A patch of leucine, methionine and phenylalanine side chains, broken up by glycines, histidines and a glutamate, poses a mixed chemical problem: a binder has to cover greasy surface without leaving the polar groups among it unpaired. Here the patch spans helices and loops of a DUF1858 domain-containing protein, and the binder is a nanobody.

Target sequence: MAEKIADLNKTLYDLTAEYPELIDALFELGFMGVKNPVMRETHGKQMTVKTGCGHLGLDLKQVAAALRAKGFTVKE

Starting nanobody: QLQLVESGGGLVQAGGSMRLSCAASGTISEYWVGWHRQAPGKQRELVAKIGGRVTIYDDSVKGRFTISRDNTKNTVYLQMNSLKVEDTAVYYCAARVWDGLTETYWGQGTQVTVSS

Here is the predicted structure of the unmutated complex.
Amino acid sequence: MAEKIADLNKTLYDLTAEYPELIDALFELGFMGVKNPVMRETHGKQMTVKTGCGHLGLDLKQVAAALRAKGFTVKE
Amino acid sequence: QLQLVESGGGLVQAGGSMRLSCAASGTISEYWVGWHRQAPGKQRELVAKIGGRVTIYDDSVKGRFTISRDNTKNTVYLQMNSLKVEDTAVYYCAARVWDGLTETYWGQGTQVTVSS
């Protein structure tokens, strides 16, 4: 089985295209637009989880921990 | 254009409680929505915001204030407990697109006055 790698430096568009199961998780973590395909293809190409945490004041370590709990290896 | 209308402010004694409401003119599920306040002579500061299931509070209000939302009513609430005189301010509802990169929509504000 290939390892599931959530690279927090990828755009939200690329990350959710590679791992569609992350859409619901990222929505709950404050990246609400990822459920909207139009937003993924526009705003989601301009934002990563890492930069989004900076802009939104989110704790990157808490976001990473939530993704690890879903079975991902997280690259910060 | 998303419009935001605050209600619920007023005069309250120190130690008391108050609940603010913010009604939005449209769907808010893709917005970070929250509350800022501005005391006389001070800059507007974040009080609390909510996005998805995430809540963020200023340290000065943690444990006393609770932000929540009802997406079916397009309404955001701020429950304020154990109020202090220094909580006196105009409270503004704010909404910002989920990515945090666009301009913020603001309500007109509601006055909260905490008397000793």
């Amino acid at each position: 089985m290939a390892e599931k790698i959530a690279d927090l430096n990828k755009t939200l568009y690329d990350l959710t295209a590679e791992y569609p199961e992350l859409i619901d998780a990222l929505f709950e973590l404050g990246f609400m637009g990822v459920k909207n395909p139009v937003m993924r293809e526009t705003h989601g190409k301009q934002m990563t989880v890492k930069t989004g945490c900076g802009h939104l004041g989110l704790d990157l370590k808490q976001v990473a921990a939530a993704l690890r709990a879903k079975g991902f290896t997280v690259k910060e | 254009q998303l419009q935001l209308v605050e209600s619920g402010g007023g005069l309250v004694q120190a130690g008391g409680s108050m609940r603010l409401s913010c009604a939005a003119s449209g769907t808010i599920s893709e917005y970070w929505v929250g509350w800022h306040r501005q005391a006389p002579g001070k800059q507007r500061e974040l009080v609390a915001k909510i996005g998805g299931r995430v809540t963020i509070y200023d340290d000065s209000v943690k444990g006393r204030f609770t932000i929540s939302r009802d997406n079916t009513k397009n309404t955001v609430y701020l429950q304020m407990n154990s109020l202090k005189v220094e909580d006196t301010a105009v409270y503004y509802c704010a909404a910002r697109v989920w990515d945090g990169l666009t301009e913020t929509y603001w309500g007109q504000g509601t006055q909260v006055t905490v008397s000793s």

Numbering runs sequentially along each chain and follows no antibody scheme. All structures and effects on binding come from a computer model's assessment of the interface, and none has been measured.

The first trial is W98E, in the nanobody's CDR3, where the tryptophan lies against target L12, F31, M32, G33 and H43. Predicted affinity falls. The glutamate only grazes target M32, G33, M47 and L56, and a small, charged side chain is probably a poor substitute for a broad ring on this largely nonpolar surface.

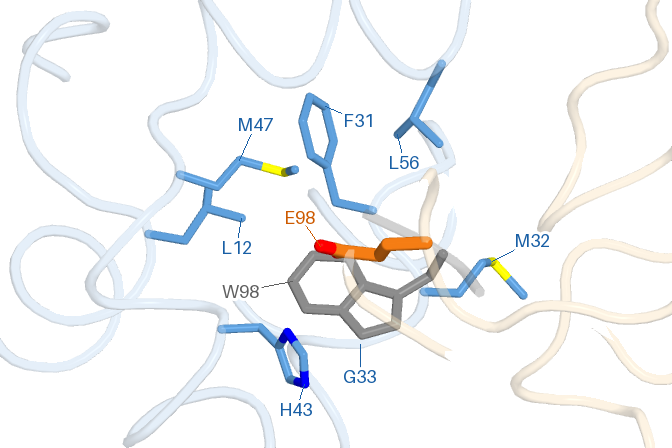
W98E is shown with target L12, F31, M32, G33 and H43, the old side chain in gray, the new one in orange and the target residues in blue. In every panel, a dashed line is a polar contact in that particular model; some don't hold up in repeat predictions, and the text doesn't count them.

Trial 2 pairs R53G in CDR2 with D99Q in CDR3. R53 has a salt bridge and a backbone hydrogen bond with target E28, while D99 hydrogen-bonds to target H43 and touches M47. Predicted binding is about the same, so the starting design stays. G53 keeps the backbone pairing, Q99 brushes target H55 and L56, and binder W98 trades target F31 and M32 for M39. The salt bridge looks dispensable, though the swaps could be offsetting each other.

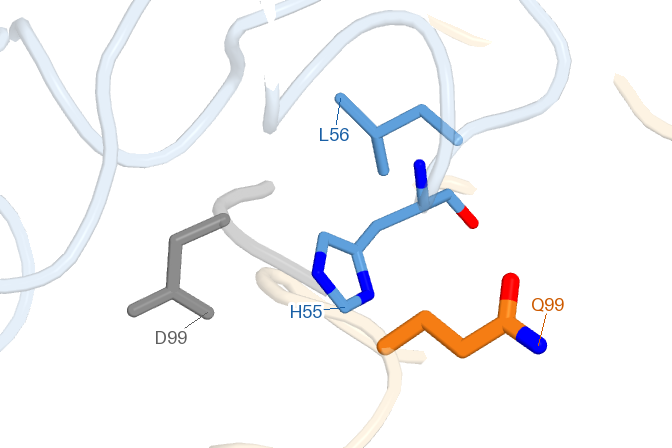
D99Q appears beside target H55 and L56, with the old binder laid onto the new pose.

Next comes T102S, at a CDR3 threonine that makes no steady contact with the target. The swap is favored by the calculation and enters the running best. Serine makes no steady contact either, so the interface contacts do not explain the gain.

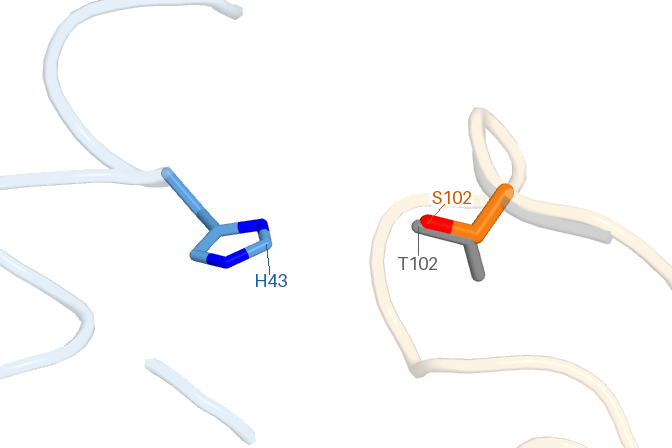
T102S is shown with target H43.

Trial 4 combines K49Y and D99L. K49, in CDR2, donates a hydrogen bond to the backbone of target L56, and D99 meets target H43 and M47. The result is a large predicted loss, and the model cannot place the nanobody with confidence. Replacing two charged, hydrogen-bonding groups may be the cause, but the blame cannot be divided between them.

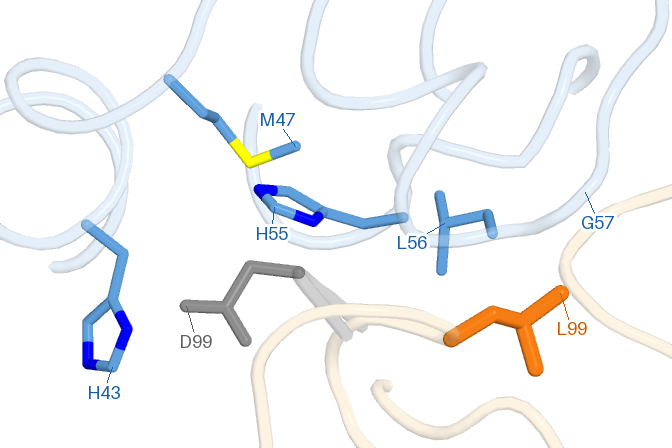
D99L is laid onto the earlier design's pose, near target H43, M47, H55 and L56.

In trial 5, D99P alone replaces the aspartate that meets target H43 and M47. This is predicted to diminish binding. Proline settles against target H55 and L56, while binder W98 loses target F31 and M32, and binder E30 loses a hydrogen bond to target N36. The loop appears to shift, although W98 gave up the same contacts in trial 2 at no net cost.

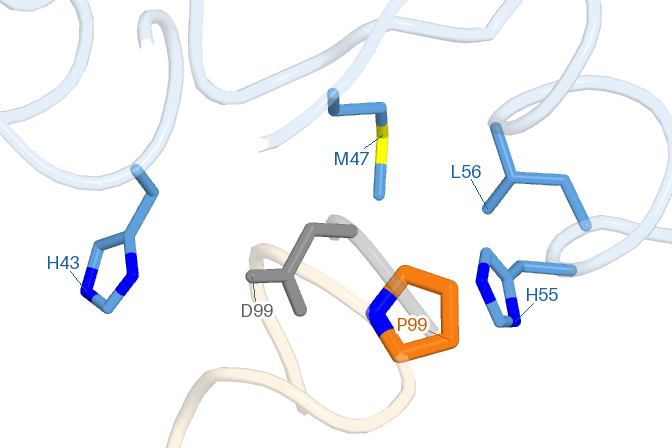
D99P is drawn with target H43, M47, H55 and L56.

Trial 6 makes S29M in CDR1 together with R53G. S29 only skims target M32, and R53 has its salt bridge to target E28. Predicted affinity rises, and both swaps join the running best. M29 now rests on target F27, G53 holds E28 through backbone hydrogen bonds, and the backbone of binder D99 gains a bond to target H55, while binder W32 loses one to target G30. The new nonpolar contact is a plausible source of the gain, though neither swap is tested alone.

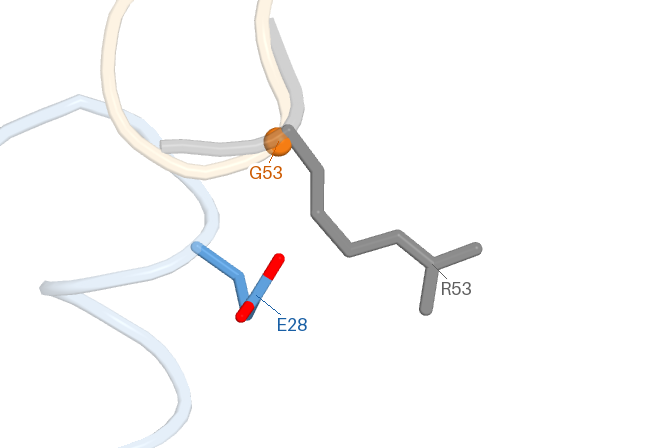
R53G is shown next to target E28.

M29S and D99G make up trial 7, changing the methionine on target F27 and the aspartate whose backbone bonds to target H55. The pair is computed to be strongly unfavorable. S29 hardly reaches target F27 and M32, G99 just grazes target L56, and binder W98 slips off M32. Lost packing and a more flexible CDR3 could both contribute.

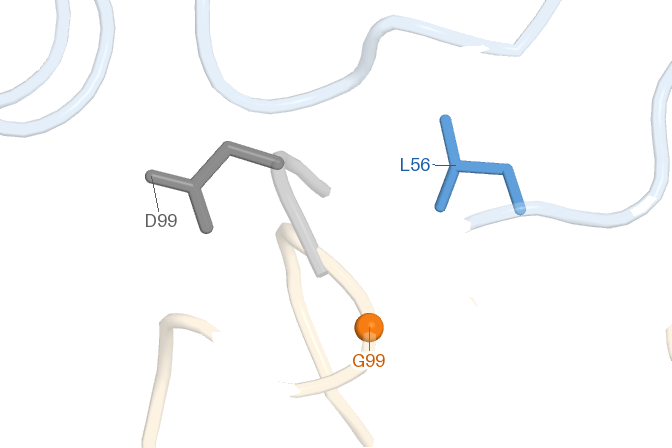
D99G appears near target L56, with the old binder laid onto the new pose.

Trial 8 tries V54Y in CDR2 and L101I in CDR3, where the valine touches target L29 and the leucine touches target H55. The calculation disfavors the pair. Y54 keeps L29, reaches target L58 and Q62, and forms hydrogen bonds with Q62 and the backbones of target E28 and D59, whereas I101 has no steady contact. The tyrosine's added contacts apparently fail to pay for some cost, whether its own bulk or the altered branching at 101.

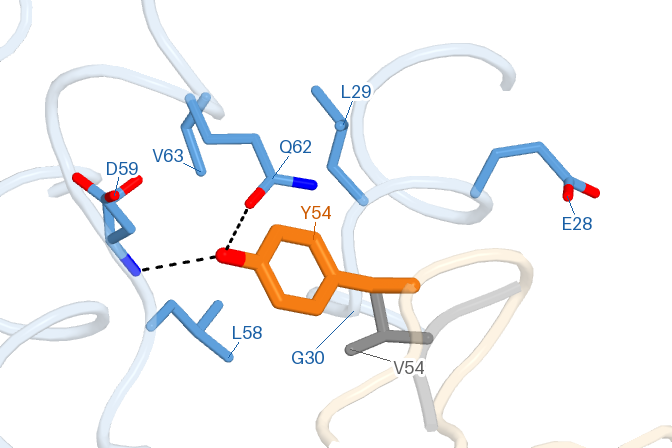
V54Y is shown among target E28, L29, L58, D59 and Q62.

Trial 9, D99E, lengthens by one carbon the residue whose backbone bonds to target H55. Predicted affinity falls sharply. E99 lies against H55 without that bond, and binder W98 again loses target M32. Since the charge is unchanged, the aspartate's size and geometry probably matter, perhaps in shaping the loop beside W98.

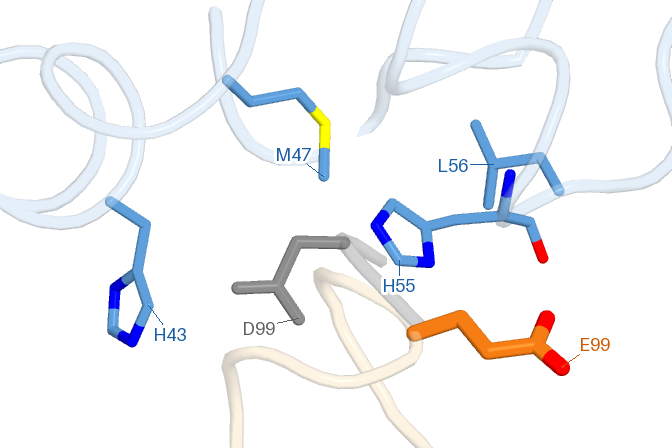
D99E is drawn with target H43, M47, H55 and L56.

In trial 10, L101G removes the side chain that leans on target H55. The calculation is essentially indifferent, and the running best keeps its leucine. Glycine makes no steady contact, which suggests that this bit of packing is worth little and that its loss alone is unlikely to explain trial 8.

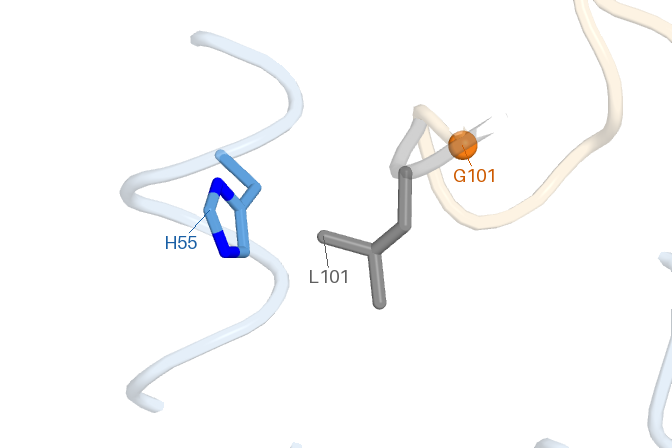
L101G is shown beside target H55.

Trial 11 is V97L, at a CDR3 valine with no steady hold on the target. It is predicted to boost binding and is carried forward. L97 reaches target M39 and H43, and binder E30 now touches M39 too. The extra carbon likely lets leucine cover helical surface that valine was too short to reach, extending the patch around W98.

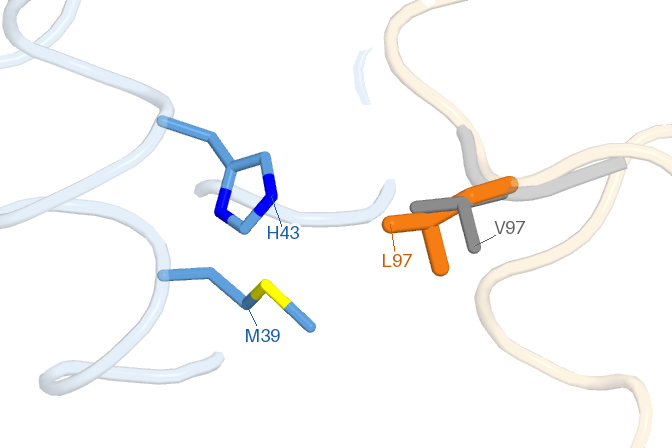
V97L is shown with target M39 and H43.

Trial 12 brings in M29T and G53Y, where the methionine rests on target F27 and the glycine pairs with the backbone of target E28. Predicted affinity hardly moves, and neither swap is kept. T29 still touches F27, and Y53 preserves the backbone pairing while laying its ring against E28. That pairing survives with arginine, glycine and tyrosine, as one might expect of a main-chain interaction.

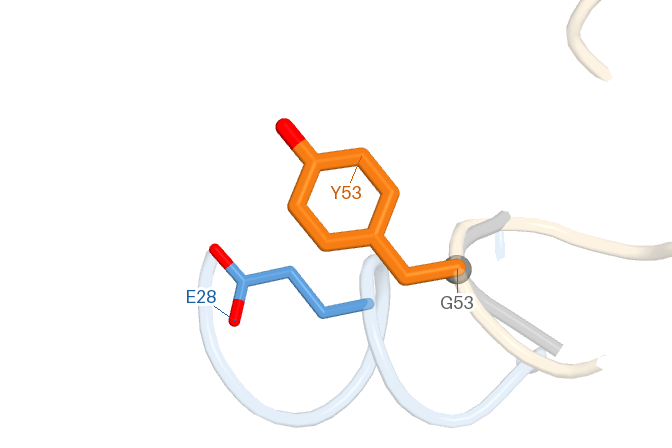
G53Y is drawn next to target E28.

W98Y and D99P come together in trial 13. In the running best, W98 spans target L12, F31, M32, G33, M39, H43 and M47, and D99 touches M47. A large predicted loss follows. Y98 gives up L12, F31 and M32, P99 moves to target H55 and L56, and binder M29, E30 and L101 all lose packing contacts. The smaller ring probably cannot fill the tryptophan's place, but proline was already unfavorable alone and may share the blame.

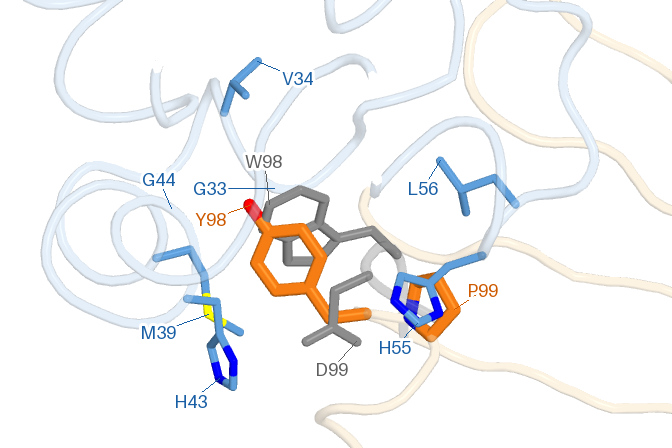
W98Y and D99P are shown with target G33, M39, H43, H55 and L56.

Trial 14 makes V54I, adding a carbon to the side chain on target L29. There is no appreciable change in predicted binding, so valine stays. Isoleucine touches the same leucine and seems to find nothing further to bury.

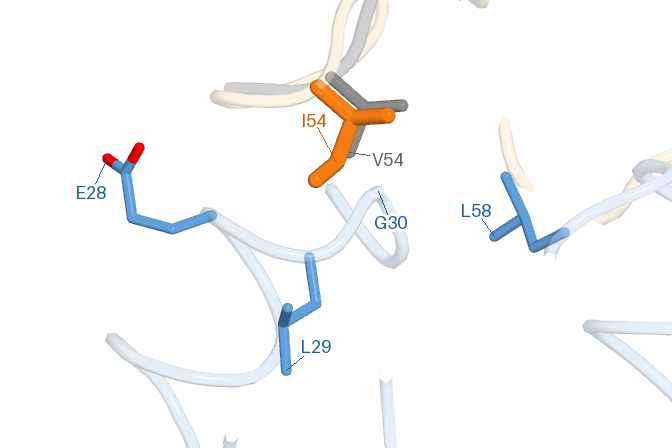
V54I appears among target E28, L29, G30 and L58.

Trial 15 couples W32V with L101E. The CDR1 tryptophan covers target G30, M32, L56 and L58, and L101 sits on target H55. The combination is heavily disfavored by the calculation, and no reliable binding arrangement emerges. Because position 101 tolerated glycine, losing the large ring is the natural suspect, although a new charge at 101 could carry its own penalty.

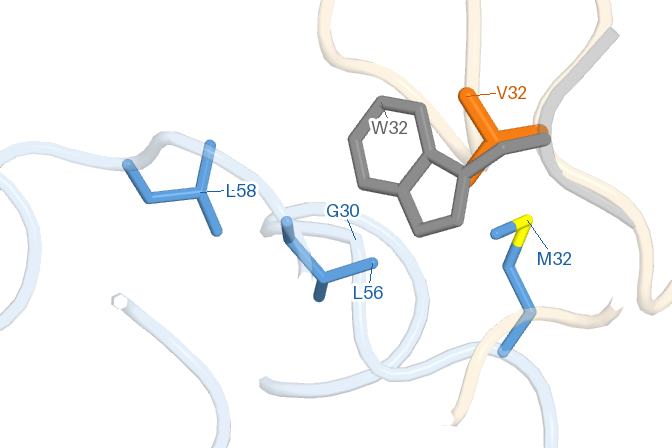
W32V is drawn with target G30, M32, L56 and L58.

In trial 16 the swaps are G51L and L97Q. G51, in CDR2, lightly brushes target G30 and M32, while L97 lies on target M39 and H43. Predicted affinity drops steeply, leaving the nanobody's position uncertain. Leucine may not fit where glycine approaches the target, and glutamine puts a polar amide on a nonpolar contact, but the two effects cannot be separated.

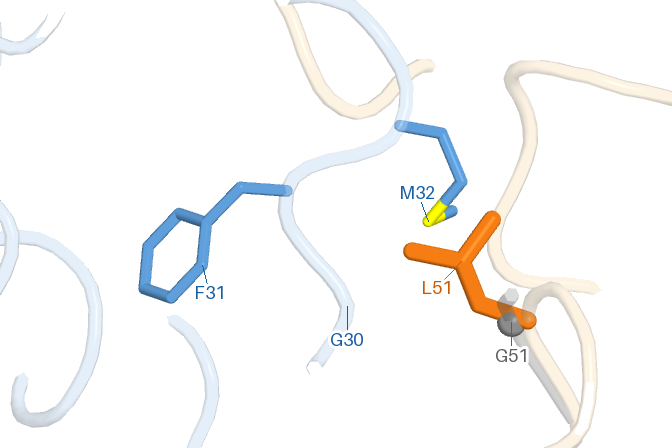
G51L is laid onto the earlier design's pose, beside target G30, F31 and M32.

Trial 17 joins V54I and W98Y, changing the valine on target L29 and the tryptophan that reaches from target L12 and F31 across to M39, H43 and M47. This is computed to be very unfavorable, and the model settles on no trustworthy complex. V54I alone made little difference on the same background, so W98Y is the likely cause. An aromatic ring as such does not seem to be enough here.

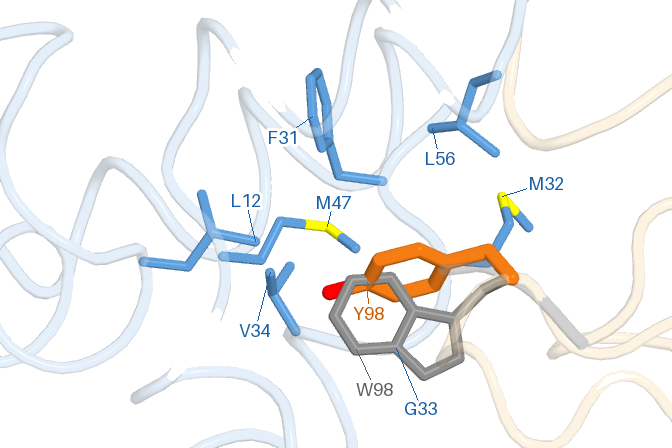
W98Y is shown with target L12, F31, M32, G33 and M47.

The best design overall is the one from trial 11, carrying S29M, R53G, V97L and T102S. Its predicted binding is far better than that of the starting nanobody, and its interface is modelled with confidence.

Final nanobody: QLQLVESGGGLVQAGGSMRLSCAASGTIMEYWVGWHRQAPGKQRELVAKIGGGVTIYDDSVKGRFTISRDNTKNTVYLQMNSLKVEDTAVYYCAARLWDGLSETYWGQGTQVTVSS

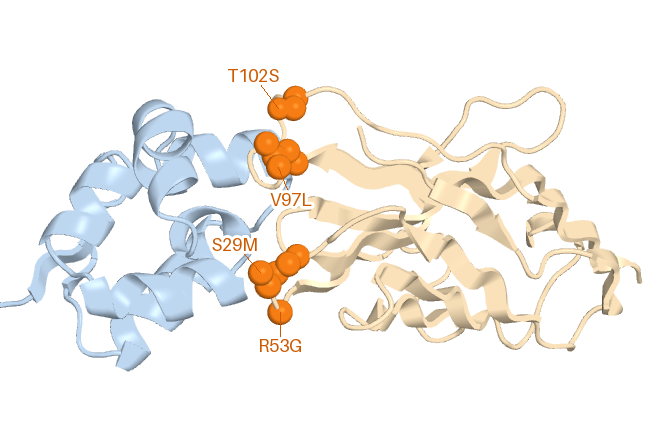
The whole final complex has the target in pale blue and the binder in pale orange, with side chains that differ from the start as orange spheres.

For this target, the predictions favor a nonpolar core built on two binder tryptophans. W98 covers the surface around target F31, M32, M39 and H43, and neither glutamate nor tyrosine appears able to stand in for it. W32 covers target G30, M32, L56 and L58, though the evidence for its importance comes from a paired swap. Around them, the calculation prefers a leucine at binder 97, long enough to reach target M39 and H43, and seems to reward a side chain at 29 that touches target F27. Valine or isoleucine at 54 suits target L29, and serine at 102 is favored for reasons the contacts do not reveal.

The modelled polar contacts run largely to the target's backbone, from binder K49 to L56 and from binder position 53 to E28, with binder E30 also bonding to target N36. The side chain at 53 appears fairly free to vary, and the one at 101 can be removed. Aspartate is the safest choice at 99, where even glutamate is strongly disfavored and only glutamine, alongside R53G, breaks even. The predictions argue against shrinking the tryptophans and, more tentatively because the swaps came in pairs, against bulky replacements at 49, 51 and 54 or a polar side chain at 97.